# Substitutions in a minibinder against an HPt domain-containing protein

The target was an HPt domain-containing protein from an Alphaproteobacteria bacterium.

Target sequence: MSNGNFTVKQQKMLRKAQRIIDEASLSYGDVLNQHILTLKTSLDKNDIQDAIRICHLINSQAGTFGWHLAGELSGWFKRVLIKQQQESGLNSTVSRLFMDSLNHMVKQDLRAESNAAVTLLRDLETALKSVSGSPDSSPLKR

Starting binder sequence: PSRREILEMEQAKYFRQLKNLLKEYKILKKEAKNDKKKAEKLQDTIASIKITYKMIMKIEKLLQ

Folding the sequences together gives this model.
């Protein structure tokens, strides 16, 4: 934290914010597990709109708390689900591949860009190609 | 206005935003224990606090 020229009142707000952020970052893995469970429930119910909502939530939130891979995977899954909603409906084989990747990420504590994270994304892309041909909007194509 | 004045005005805006987010956080923290929708909103509020904090720090670095 910078020792900048903040007023006493500003410094107090920044310290409070820092404590809140630190506490949340320590516990975000549990929040992420809960989101993944909710996502699975939505998919099991064929509730594609709720599945999109949860993926968007993880996509927008997770990187802020250090879980950048979760954000990328969920953003990718969100884009795939939106296309499925517009076309043929939920594809359970595709959904299972994404859910397996998300669970693997959490189990192996894969938070940010690493060789393991790149391998996970590449393996998922390969698996999706073998099932559906050309997977949509892979993060590896950025 | 000077570049420094513009940056100071932007930083003041983020401090006002942070003040409002901290008030919201306090309310949501109490309510989230018994309401999953409030728990989701609490997480959104915390994310906004972090983004706002980072913007304040980014501007402070530019002012140095």
């Amino acid at each position: 934290m910078s020792n900048g020229n903040f007023t006493v009142k500003q410094q107090k707000m920044l310290r409070k914010a820092q404590r809140i952020i630190d506490e949340a970052s320590l516990s975000y893995g549990d929040v992420l597990n809960q989101h993944i469970l909710t996502l699975k429930t939505s998919l099991d119910k064929n509730d594609i709109q709720d599945a999109i909502r949860i993926c968007h939530l993880i996509n927008s939130q997770a990187g802020t708390f250090g879980w950048h891979l979760a954000g990328e995977l969920s953003g990718w899954f969100k884009r795939v689900l939106i296309k499925q909603q517009q076309e043929s409906g939920l594809n359970s084989t595709v959904s299972r591949l994404f859910m397996d990747s998300l669970n693997h990420m959490v189990k192996q504590d894969l938070r940010a860009e690493s060789n393991a994270a790149v391998t996970l994304l590449r393996d998922l892309e390969t698996a999706l190609k073998s099932v559906s041909g050309s997977p949509d909007s892979s993060p590896l194509k950025r | 206005p000077s570049r420094r004045e513009i940056l100071e005005m932007e930083q003041a805006k983020y401090f006002r935003q942070l003040k409002n987010l901290l008030k919201e956080y306090k309310i949501l923290k109490k309510e989230a224990k018994n309401d999953k929708k409030k728990a989701e909103k609490l997480q959104d509020t915390i994310a906004s606090i972090k983004i706002t904090y980072k913007m304040i720090m980014k501007i402070e670095k530019l002012l140095q």

All structures were computed models, and the binding outcomes drawn from them were predictions rather than measurements.

1. D44N and I56H, both in binder helix 2, were together computed to be strongly unfavorable. In the starting design, Asp44 hydrogen-bonded to target Gln61, and Ile56 lay against target Phe6 and Leu14. The variant could not be placed reliably on the target. A polar histidine may have suited that hydrophobic patch poorly, but the two effects could not be separated.

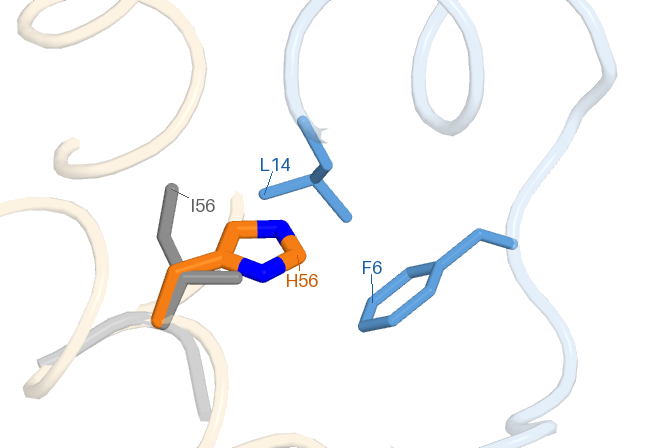
I56H near target Phe6 and Leu14, with the variant overlaid on the earlier pose (old side chain gray, new orange, target residues blue). In every panel, a dashed line is a polar contact in that particular model; the description keeps to bonds found in a majority of the models.

2. D44S was computed to be favorable and was carried forward. Serine only grazed target Gln61, giving up the aspartate's hydrogen bond, and binder Tyr53 lost contact with target Met1. These losses did not explain the gain, although a small, uncharged side chain may have been easier to accommodate.

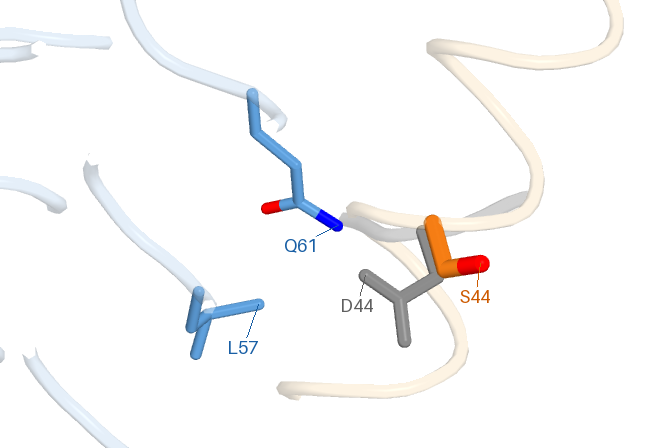
D44S with target Leu57 and Gln61.

3. Combining I49D and I56Y in helix 2 was computed to be highly unfavorable. Ile49 had rested on target Ala17, Ile20 and Ile21, and Ile56 on Phe6 and Leu14. No dependable binding arrangement emerged. Burying a carboxylate among nonpolar residues is usually costly, though the bulkier tyrosine may also have contributed.

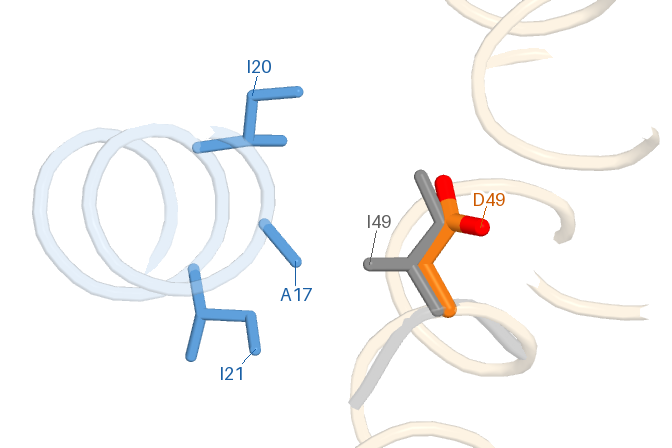
I49D near target Ala17, Ile20 and Ile21, with the variant overlaid on the earlier pose.

4. For E40Y, in helix 2, the computed effect was unfavorable. Glu40 had formed a salt bridge with target Arg53, whereas tyrosine leaned against target His35. The new aromatic contact apparently did not make up for the lost charge pairing.

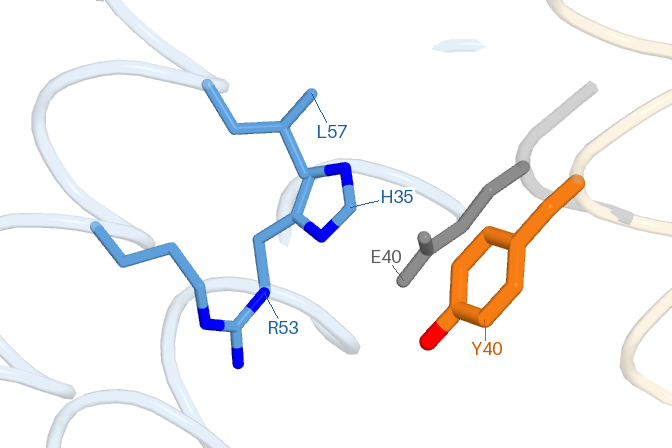
E40Y with target His35, Arg53 and Leu57.

5. S44L was computed to be unfavorable. Like serine, leucine only brushed target Gln61, while binder Met57 picked up a contact with target Leu14. The added hydrophobic bulk seemed to find no useful partner beside the polar glutamine.

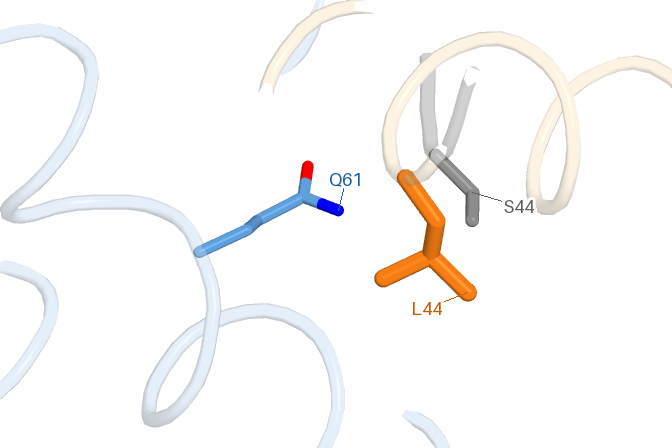
S44L with target Gln61.

6. M57Q, late in helix 2, was computed to be neutral, and Met57 was kept. The methionine's nonpolar contact with target Phe6 gave way to a hydrogen bond from glutamine to Asn3, in the same target loop. The two interactions may have been of similar value.

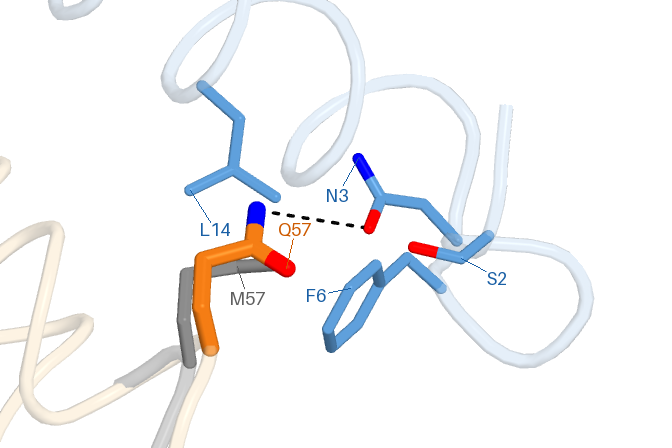
M57Q with target Ser2, Asn3, Phe6 and Leu14.

7. The computed effect of I49P was strongly unfavorable. Ile49 had covered target Ala17, Ile20 and Ile21, and with proline the complex could not be modeled with confidence. Proline lacks the backbone amide hydrogen that a helix needs, so it probably distorted helix 2 as well as removing hydrophobic contact.

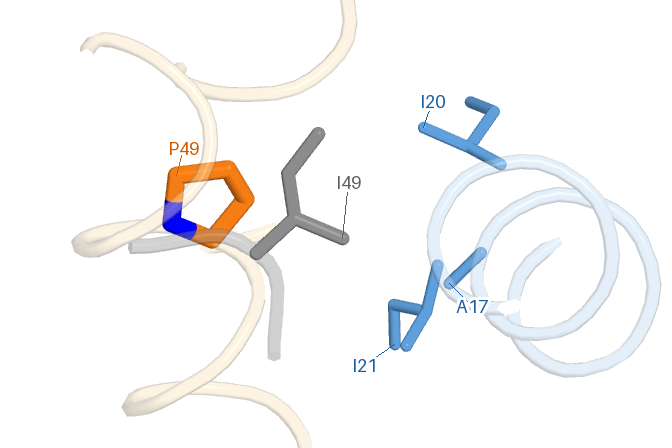
I49P near target Ala17, Ile20 and Ile21, with the variant overlaid on the earlier pose.

8. Y25G in helix 1, paired with Q64M at the binder's C-terminus, was computed to be unfavorable. Glycine lost the tyrosine's contact with target Ile20. Met64 lightly met target Asn5, where Gln64 had had no lasting partner, and binder Leu22 gained target Ala17. Removing the ring and introducing a poor helix former was the likelier cause, but was not tested alone.

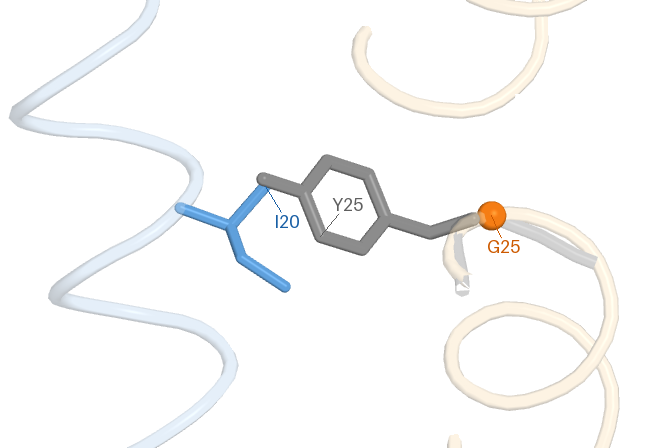
Y25G with target Ile20.

9. E60D, near the end of helix 2, was computed to make little difference and was not retained. Aspartate stayed against target Phe6 as glutamate had, and binder Met57 added a contact with target Leu14. This site appeared to accept either length of acidic side chain.

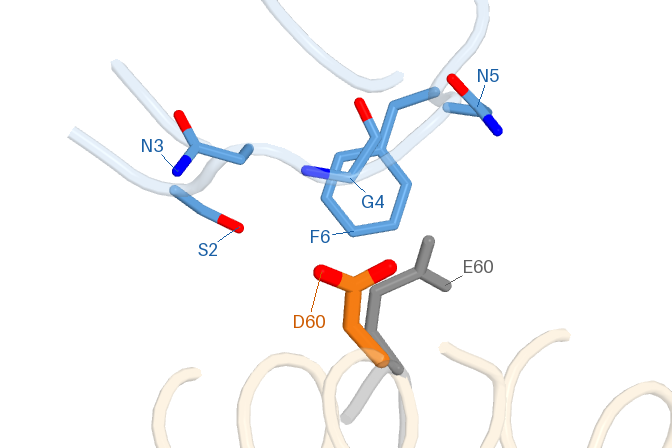
E60D with target Ser2, Asn3, Gly4, Asn5 and Phe6.

10. Y53H, in helix 2, was computed to be unfavorable. Tyrosine had spanned target Leu14, Gln18 and Ile21; histidine kept Leu14 and Ile21 but no longer reached Gln18. The smaller, more polar ring probably covered this stretch of target helix less well.

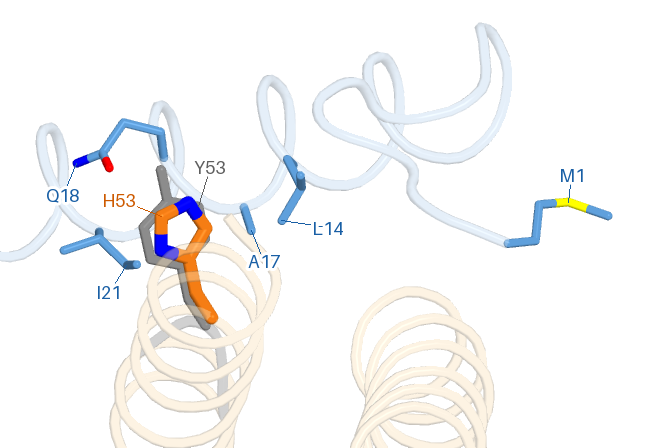
Y53H with target Met1, Leu14, Ala17, Gln18 and Ile21.

11. With E40A, the computed outcome was unfavorable. The salt bridge to target Arg53 disappeared, and alanine made no consistent contact in its place. Since both a large and a small uncharged residue had fared worse than glutamate, the charge pair was probably what mattered here.

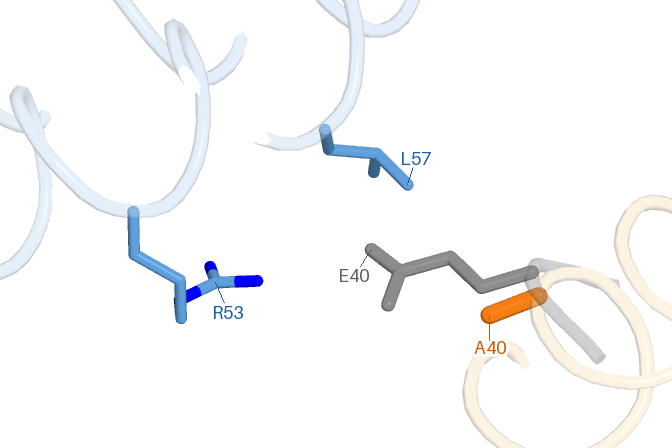
E40A with target Arg53 and Leu57.

12. I6K in helix 1 and A47T in helix 2 were jointly computed to be favorable, and both joined D44S in the best design so far. Neither Ile6 nor Lys6 engaged the target. Ala47 had touched target Phe65, whereas Thr47 met target Thr64; binder Gln43 also gained target Tyr28, and binder Met57 gained target Leu14. Threonine may have filled its site better, and lysine may have suited a position outside the interface, but neither could be credited alone.

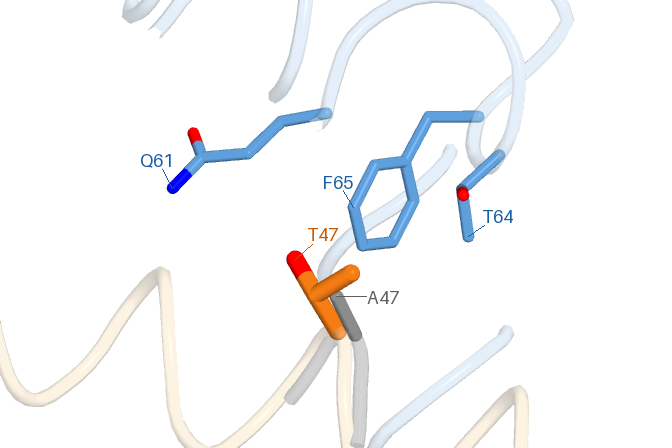
A47T with target Gln61, Thr64 and Phe65.

13. Together, L18F in helix 1 and I49V in helix 2 were computed to be markedly unfavorable. Phe18 kept the leucine's contacts with target Met13 and Ala17 and added Leu14, which binder Ile56 lost. Val49 retained target Ala17 and Ile21 but not Ile20. The larger ring may have crowded the interface while the shorter valine left a gap, suggesting that shape mattered as well as hydrophobicity.

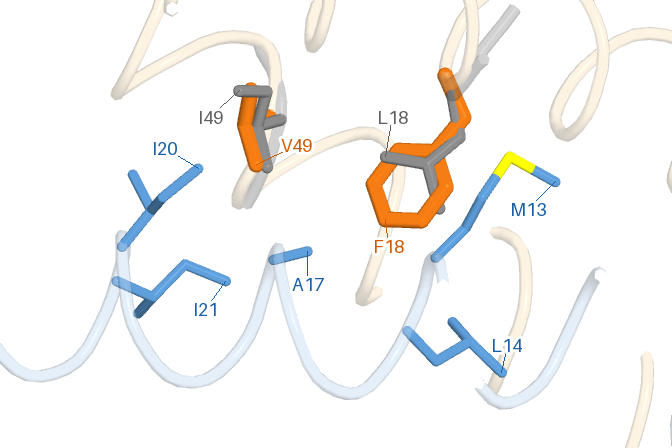
L18F and I49V with target Met13, Leu14, Ala17, Ile20 and Ile21.

14. K36R and I56W, both in helix 2, were computed to be strongly unfavorable as a pair. Lys36 had hydrogen-bonded to target Thr38, whereas arginine found no stable partner. The binder sat differently, with Trp56 against target Tyr28, Val31 and Phe65, in place of the isoleucine's Phe6 and Leu14. Tryptophan may have been too large for the original site, although position 56 was never changed alone.

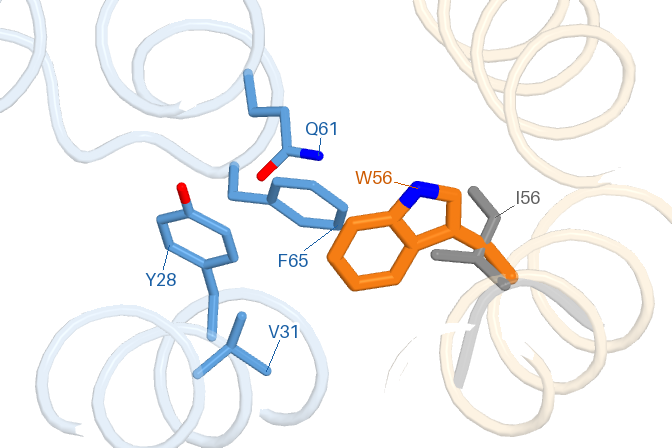
I56W with target Tyr28, Val31, Gln61 and Phe65, with the old binder overlaid on the new pose.

15. M55I, in helix 2, was computed to be essentially neutral and was not adopted. Neither side chain held a contact with the target, which fitted the lack of effect. Elsewhere, binder Ser44 gained a hydrogen bond to target Gln61 and binder Lys50 reached target Phe65, without evident benefit.

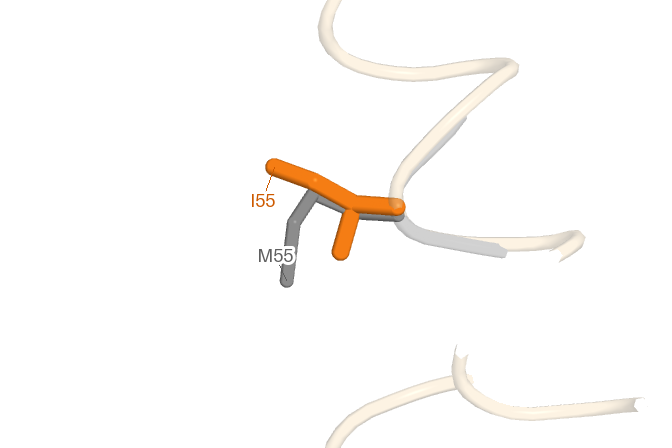
M55I, with no target residue near enough to be drawn.

16. When E60D was combined with L63Q at the end of helix 2, the computed outcome was about unchanged, and neither was kept. Asp60 again preserved the contact with target Phe6. Gln63 skimmed target Asn3, whereas leucine had not engaged the target, and so light a contact probably added little.

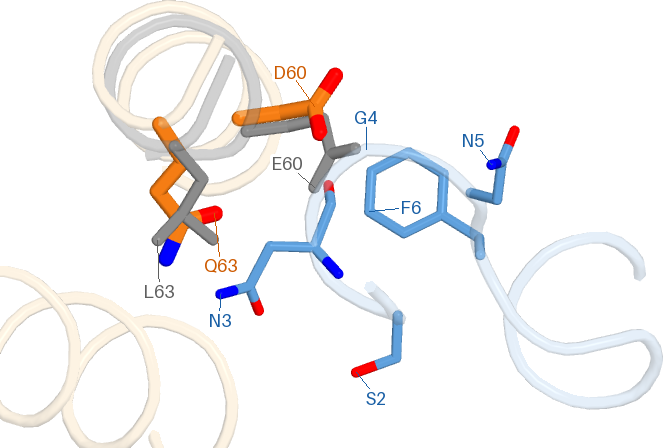
E60D and L63Q with target Ser2, Asn3, Gly4, Asn5 and Phe6.

17. S44F was computed to be unfavorable. Despite its size, phenylalanine made only the same marginal contact with target Gln61 as serine. Together with the leucine variant, this suggested that large hydrophobic side chains were a poor match here.

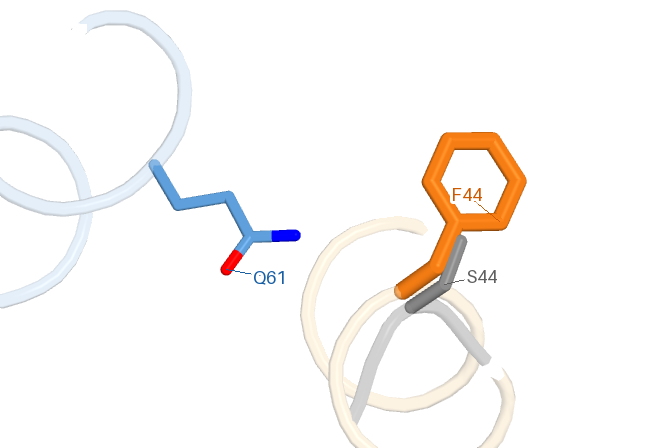
S44F with target Gln61.

18. For K50A, in helix 2, the computed effect was favorable, and the substitution was kept. Lysine had lain against target Ile21 and Thr64 and hydrogen-bonded to the Thr64 backbone; alanine retained only Ile21. Binder Thr47 gained target Phe65, while binder Ile46 lost target Ala24. The contacts alone did not explain the gain, but replacing a long, charged residue with a small helix former may have suited this largely nonpolar surface.

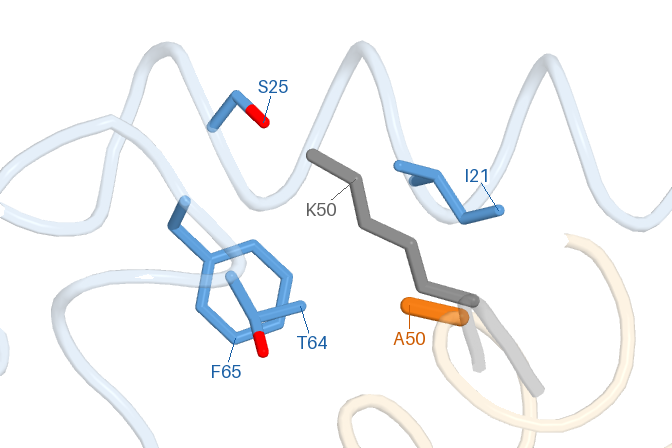
K50A with target Ile21, Ser25, Thr64 and Phe65.

The best design overall carried I6K, D44S, A47T and K50A. It was computed to be far more favorable than the starting design, with a confidently modeled interface.

Final binder sequence: PSRREKLEMEQAKYFRQLKNLLKEYKILKKEAKNDKKKAEKLQSTITSIAITYKMIMKIEKLLQ

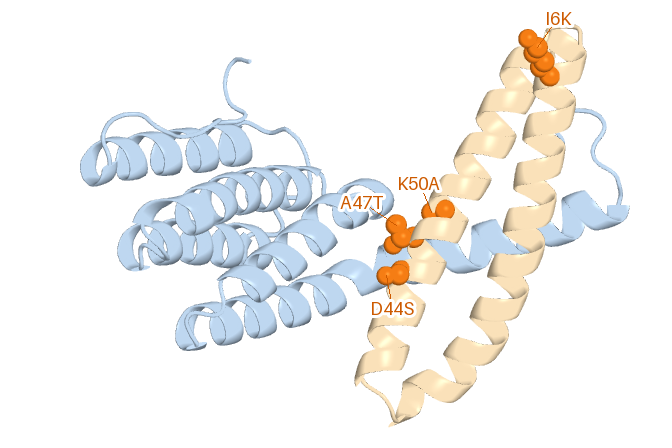
The final complex, with the target pale blue, the binder pale orange and side chains differing from the start as orange spheres.

The predictions favored a closely fitted hydrophobic face against target Phe6, Met13, Leu14, Ala17, Ile20 and Ile21. Binder Phe15, Leu18, Leu22, Tyr25, Ile46, Ile49, Tyr53 and Ile56 supplied it, although positions 15, 22 and 46 were never varied. Tyrosine was preferred to histidine at 53, as was an acidic residue to uncharged ones at 40, opposite target Arg53. Near target Gln61, Thr64 and Phe65, the models favored small, uncharged side chains: serine at 44, alanine at 50 and, tested only alongside I6K, threonine at 47. Positions 55, 57, 60 and 63 tolerated the changes tried.

The predictions argued against proline at 49 and hydrophobic bulk at 44. On the weaker evidence of paired substitutions, they also disfavored aspartate or valine at 49, aromatic rings at 18 or 56, and glycine at 25.